# Fitting an antibody to a PKNOX2-like homeobox protein

How does a binder grip a surface where acids, bases and hydrocarbon side chains lie close together? Covering hydrocarbon is usually favorable, but covering a charge strips away water that something must replace. The putative homeobox protein PKNOX2-like from Penaeus poses this problem to an antibody Fv.

Target sequence, possibly one domain of the protein: MNASLSASDSRRRTHQHPREAIEVLTAWLTEHRDHPYPDDDQKASLVRRTGLSTQQVGHWFTNARRRLLPKLRADLTKE

Starting antibody: VH: QVQLQQSGTELKKPGASVKISCKATGYIFLIYKTEWIKQRPGHGLEWIGEILVLYDQINYNENFKGKATFTANTSSNTVYMQLSSLTSEDSAVYYCARSALINPETYWGQGTLVTVSA VL: DIVMTQSQKFMSTSVGDRVSVTCKASQNVNNYFAWYQEKPGQSPKTLIYSISTRASGVPDRFTGSASGTDFTLTITNVQSEDLAEYFCQQYDSLPYTFGGGTKLEIK

HC and LC mark the antibody's heavy and light chains, and residues with neither label belong to the target. Numbering runs sequentially along each chain. All structures and binding outcomes here come from computation, not experiment.

In the starting model, the HC loops CDR-H1 and CDR-H2 meet a helical surface that includes T26, L68, K71 and L72. CDR-H3 and the LC meet the region around H17, R19, E20 and E23. Each round edits the best design so far, called the incumbent, and is judged against it.

## CDR-H2 and the loops around E20

Round 1. Is HC L54R likely to strengthen binding?

Result: No, it probably weakens it greatly. HC L54, in CDR-H2, rests against L68, K71 and L72. The variant cannot be placed reliably, so its contacts are unknown, but arginine plausibly suffers from bringing a positive charge to two leucines and a lysine.

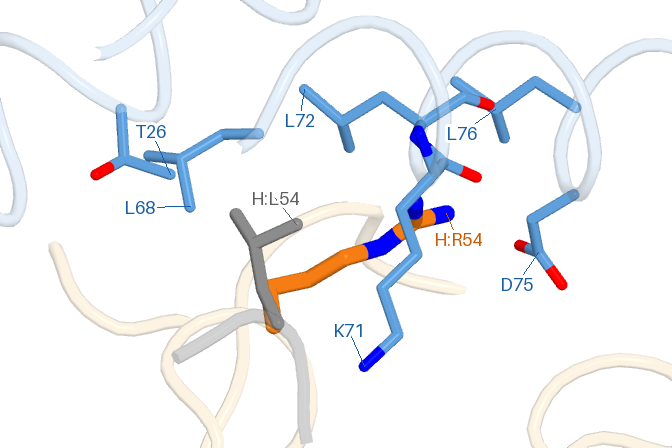
HC L54R, overlaid on the earlier pose near L68, K71 and L72, with the old side chain gray, the new one orange and target residues blue. In every panel, a dashed line is a polar contact in that particular model; some don't hold up in repeat predictions, and the text doesn't count them.

Round 2. Does HC L101K outperform the incumbent?

Result: No, it is predicted to underperform. HC L101, in CDR-H3, lies against R19, E20 and E23, and its backbone hydrogen-bonds to E23. Lysine keeps that bond and the R19 contact but loses the packing against both glutamates. Repulsion from R19 may add to the cost.

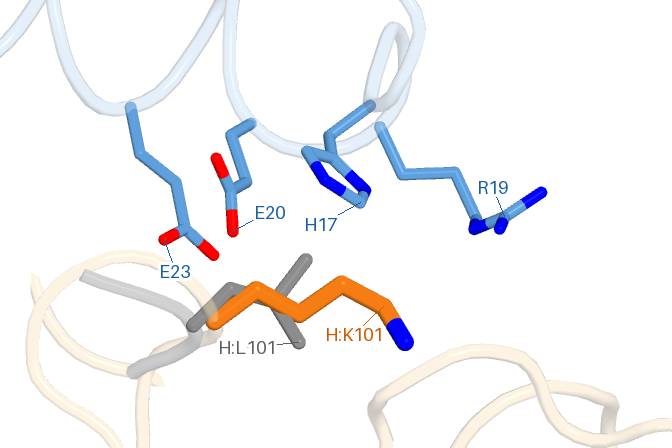
HC L101K beside H17, R19, E20 and E23.

Round 3. What is the binding outcome of LC Y32L?

Result: A large predicted reduction. In CDR-L1, LC Y32 leans on H17 and E20 and hydrogen-bonds to E20. No dependable pose emerges for the variant. A leucine side chain cannot offer the glutamate a polar partner, which may explain the loss.

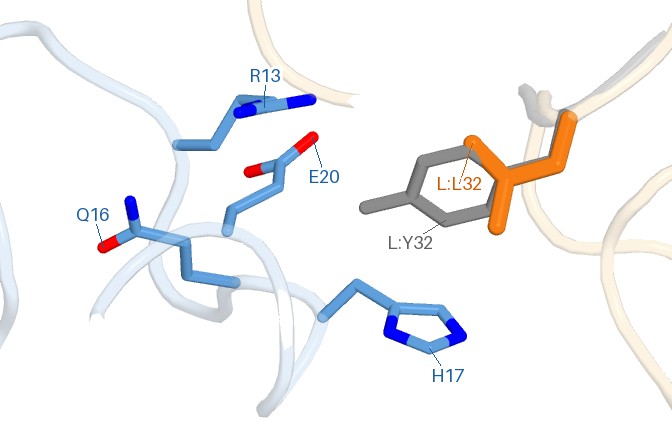
LC Y32L, overlaid on the earlier pose near R13, Q16, H17 and E20.

Round 4. Does the HC I102G variant bind more tightly than the incumbent?

Result: No, modelled binding is weaker. HC I102, in CDR-H3, covers E20, E23 and V24, whereas glycine keeps only the backbone hydrogen bond to E23. The lost packing is the likely cause, and glycine may also loosen the loop.

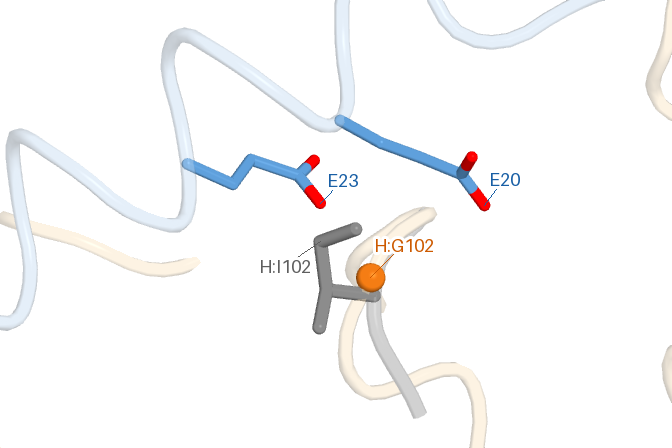
HC I102G near E20 and E23, with the old binder overlaid on the new pose.

Round 5. Is there any binding benefit from HC L101Y?

Result: No predicted benefit, and no harm. Tyrosine preserves leucine's contacts, reaches H17 and hydrogen-bonds to R19, while HC I28 loses touch with T30. The position seems to accept a larger uncharged side chain without rewarding it. The incumbent keeps leucine.

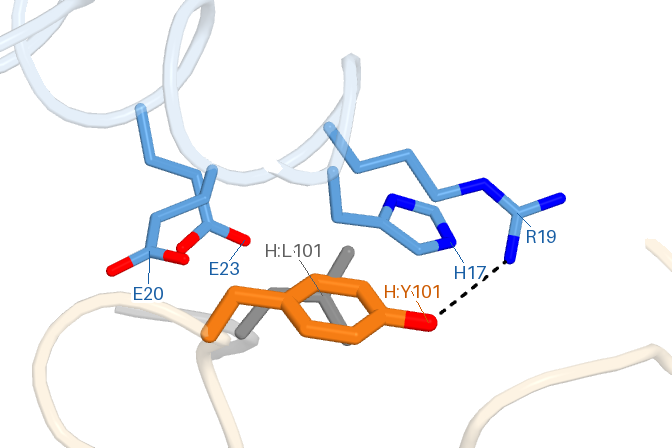
HC L101Y beside H17, R19, E20 and E23.

Round 6. Would HC L101D make the binder better?

Result: Probably not; it looks far worse. Aspartate forms a salt bridge with R19, and LC Y91 gains a backbone hydrogen bond to that arginine. However, packing against E23 disappears, and the retained backbone bond holds the new acid near that glutamate. Repulsion and the cost of dehydrating a charge probably outweigh the gains.

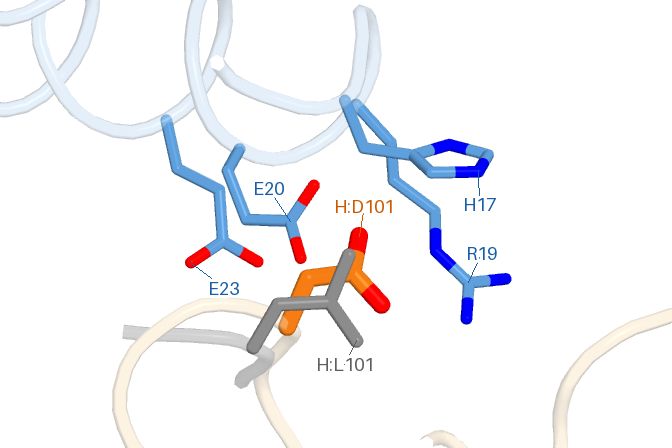
HC L101D beside H17, R19, E20 and E23.

Round 7. Is HC L54N likely to strengthen binding?

Result: No, it probably weakens it severely. The model finds no trustworthy arrangement to replace leucine's fit against L68, K71 and L72. Since neutral asparagine fares badly just as arginine does, the shared problem appears to be the loss of hydrophobic contact.

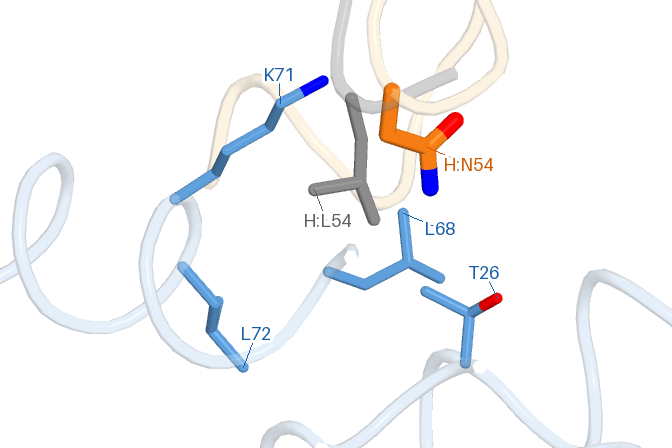
HC L54N near T26, L68, K71 and L72.

## CDR-H3 and the neighboring LC loops

Round 8. Does HC N103D outperform the incumbent?

Result: Yes, it is predicted to do better, and the edit is carried forward. Neither asparagine nor aspartate holds a lasting contact with the target at this CDR-H3 position, so the contacts do not explain the gain.

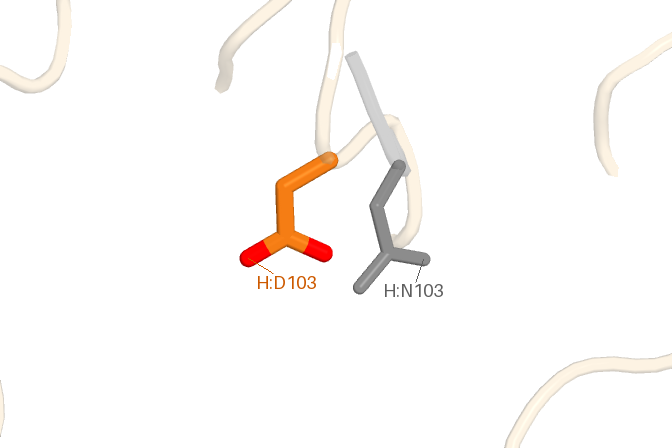
HC N103D, with no target residue close enough to be drawn.

Round 9. What is the binding outcome of LC Y32D?

Result: A large computed reduction. LC Y32 hydrogen-bonds to E20 in the incumbent, while the variant's placement is uncertain. Aspartate, like leucine, has no side-chain donor for that bond, and its negative charge probably repels E20 as well.

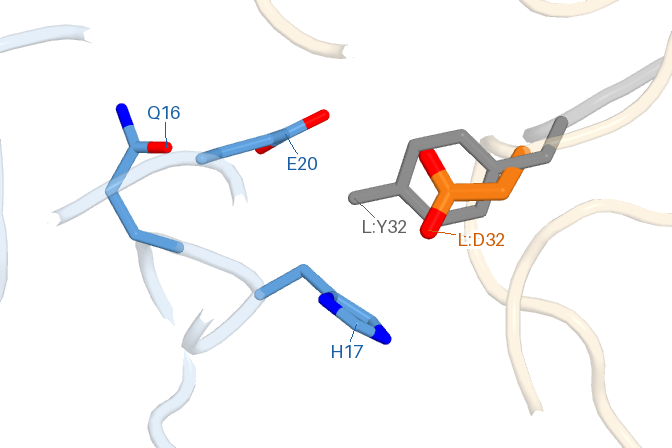
LC Y32D near Q16, H17 and E20.

Round 10. Does the HC A100S/LC N30Q variant bind more tightly than the incumbent?

Result: Yes, it is expected to, and both edits join the incumbent. In CDR-H3, HC A100 only grazes E23, whereas serine hydrogen-bonds to it. In CDR-L1, LC N30Q trades a hydrogen bond to H15 for faint contact with H15 and H17. A hydroxyl suits a nearby carboxylate, but the edits arrive together, so neither can claim the gain alone.

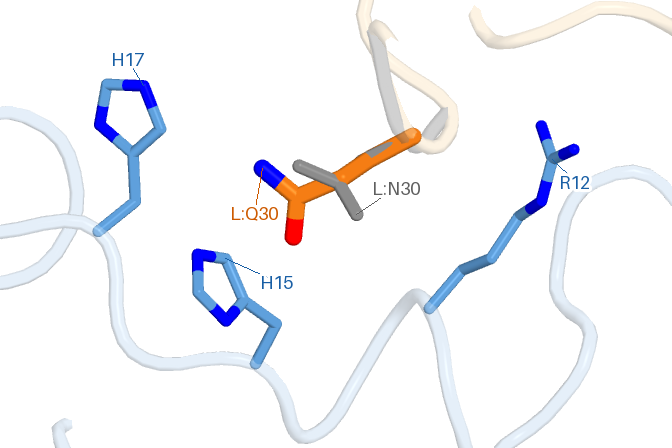
LC N30Q near R12, H15 and H17, with the old binder overlaid on the new pose.

Round 11. Is there any binding benefit from LC N31Y/LC Y91R?

Result: None; the pair is a predicted liability. LC N31 has no stable target contact, and its replacement hydrogen-bonds to E20. In CDR-L3, LC Y91 brushes R19, while arginine finds no steady partner on the target. Added positive charge near R19 could be unfavorable, though either edit might be responsible.

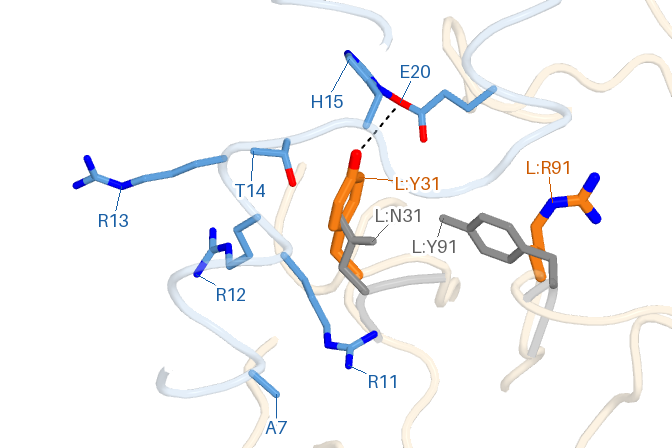
LC N31Y/LC Y91R, with target residues including R11, R13, H15 and E20.

Round 12. Would HC L101P make the binder better?

Result: Probably not; it looks much worse. Leucine's contacts with R19, E20 and E23 give way to a complex too uncertain to interpret. Proline lacks a backbone amide hydrogen and restricts loop shape, so it may disrupt both the backbone bond to E23 and the packing.

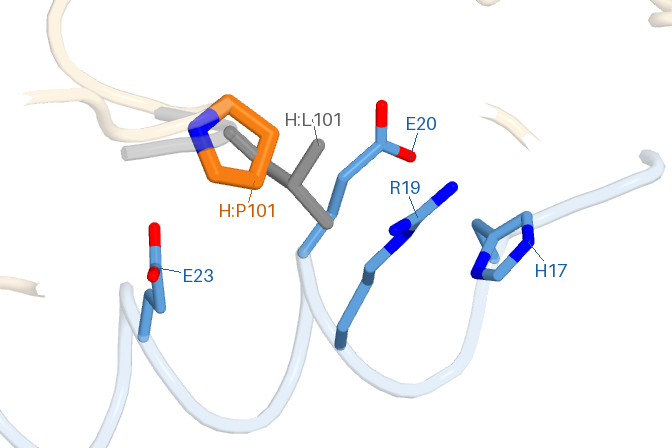
HC L101P beside H17, R19, E20 and E23.

Round 13. Is LC S93D likely to strengthen binding?

Result: No, it is probably neutral, and it is not kept. Serine and aspartate both merely skim R19 from CDR-L3, and no salt bridge forms. An opposite charge apparently adds little at such a glancing contact.

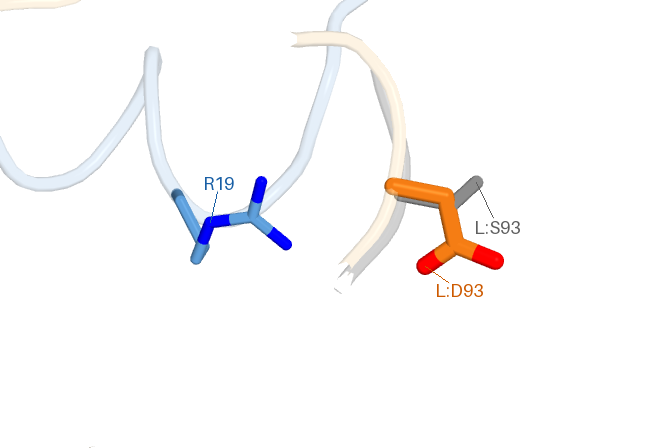
LC S93D near R19.

Round 14. Does HC L101S outperform the incumbent?

Result: No, it is predicted to fall far short. Serine keeps the E20 contact and the backbone bond to E23, and adds a side-chain hydrogen bond to E23. It gives up packing against R19 and E23, and LC D92 loses a backbone hydrogen bond to R19. Taken together, the HC L101 edits suggest that this position needs uncharged bulk.

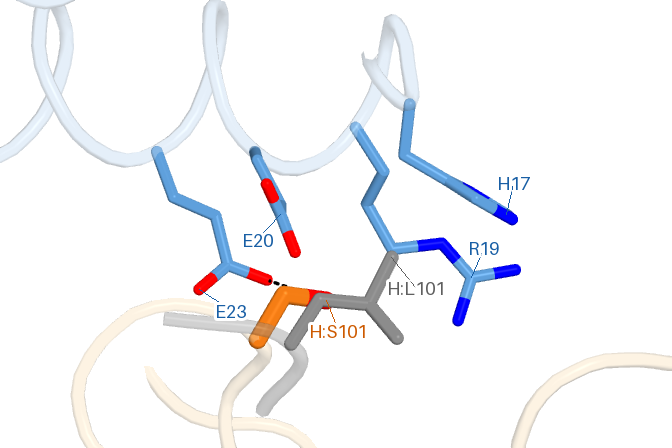
HC L101S beside H17, R19, E20 and E23.

## CDR-H1 and CDR-L1

Round 15. What is the binding outcome of HC K33R?

Result: A predicted improvement, which gives a new incumbent. HC K33, in CDR-H1, offers only a like charge near R19. Arginine shares that drawback, but it lies against R19, hydrogen-bonds to its backbone and forms a salt bridge with E23. Its broad, flat guanidinium group probably serves several partners better than lysine's amine can.

Elsewhere, HC E50 gains a salt bridge with R19, HC L101 reaches H17 and LC Q30 gains a backbone hydrogen bond to R11, while LC D92 loses its backbone bond to R19. These adjustments may contribute too.

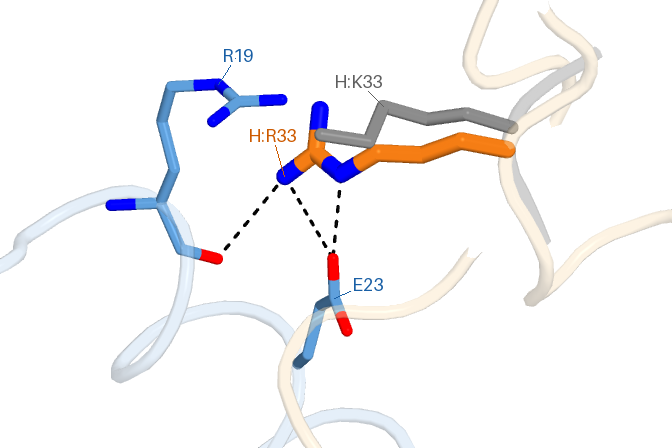
HC K33R beside R19 and E23.

Round 16. Does the HC L30I/LC Y32R variant bind more tightly than the incumbent?

Result: No, computed binding is essentially unchanged, and neither edit is kept. HC I30 meets L72 and D75 just as leucine does. LC R32 retains tyrosine's contact with H17 and engages E20 through a salt bridge. The pose shifts, with HC N77 gaining a hydrogen bond to K78 and LC Q30 releasing R11 and R13.

Unlike leucine and aspartate, arginine shares tyrosine's reach and its ability to donate a hydrogen bond. That may be why it is tolerated, although the paired edit and altered pose limit the inference.

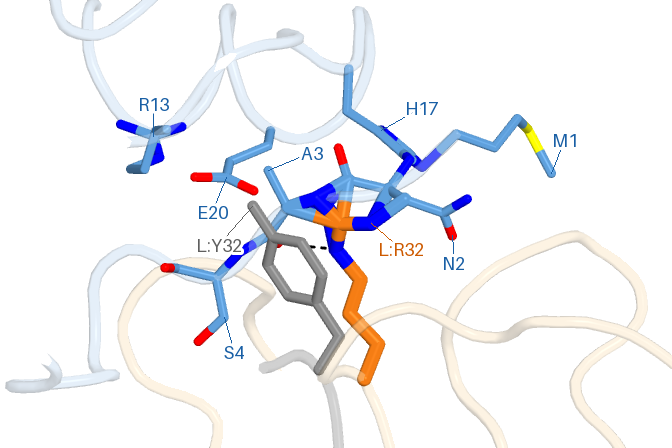
LC Y32R, with target residues including R13, H17 and E20.

Round 17. Is there any binding benefit from LC Q30G?

Result: Neither benefit nor harm is predicted, so glutamine stays. In the incumbent, LC Q30 makes a backbone hydrogen bond to R11, rests on R13 and hydrogen-bonds to H15. Glycine holds none of these contacts, which suggests that they add little.

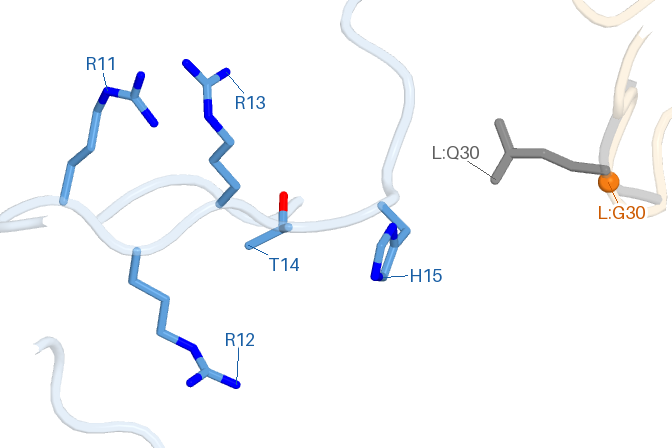
LC Q30G beside the target stretch from R11 to H15.

Round 18. Would LC Q30W make the binder better?

Result: Probably not; it looks unchanged, and the incumbent stands. Tryptophan keeps the backbone bond to R11 and lies against H15, but loses the R13 contact and the hydrogen bond to H15. With both glycine and tryptophan tolerated, this position seems permissive, perhaps because it faces an adaptable target loop.

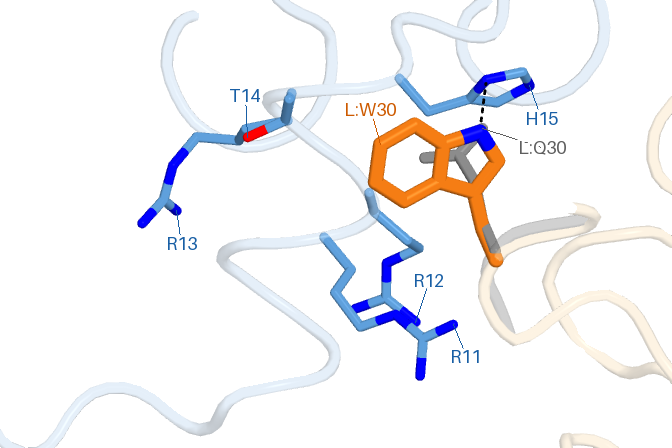
LC Q30W beside the target stretch from R11 to H15.

## The whole interface

The best design is the incumbent from round 15, carrying HC K33R/HC A100S/HC N103D/LC N30Q. It is predicted to bind far better than the starting antibody, and its interface is modelled with confidence.

Final antibody: VH: QVQLQQSGTELKKPGASVKISCKATGYIFLIYRTEWIKQRPGHGLEWIGEILVLYDQINYNENFKGKATFTANTSSNTVYMQLSSLTSEDSAVYYCARSSLIDPETYWGQGTLVTVSA VL: DIVMTQSQKFMSTSVGDRVSVTCKASQNVQNYFAWYQEKPGQSPKTLIYSISTRASGVPDRFTGSASGTDFTLTITNVQSEDLAEYFCQQYDSLPYTFGGGTKLEIK

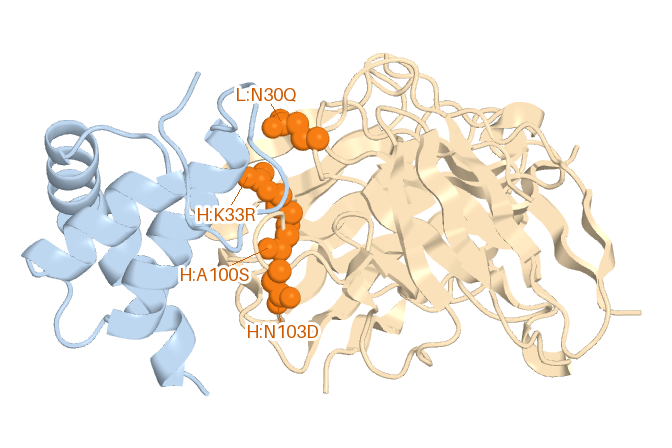
The whole final complex, with the target pale blue, the binder pale orange and side chains that differ from the start as orange spheres.

The predictions favor substantial uncharged side chains across the target's charged helix. That means leucine at HC position 101, with tyrosine about as good, and isoleucine over glycine at HC position 102, both with backbone hydrogen bonds to E23. On the patch formed by L68, K71 and L72, they favor hydrophobic HC L54.

Around that packing, they favor partners for the glutamates: HC R33 for E23, and a long hydrogen-bond donor such as LC Y32 for E20. HC S100 also bonds to E23, though its benefit is seen only together with LC N30Q. HC D103 is favored without an evident contact, and LC position 30 allows considerable freedom.

The predictions argue against polar or charged replacements for HC L54, against charge, small size or proline at HC position 101, and against LC position 32 side chains that cannot bond to E20. On this mixed surface, they favor adding polar contacts only where the existing packing survives.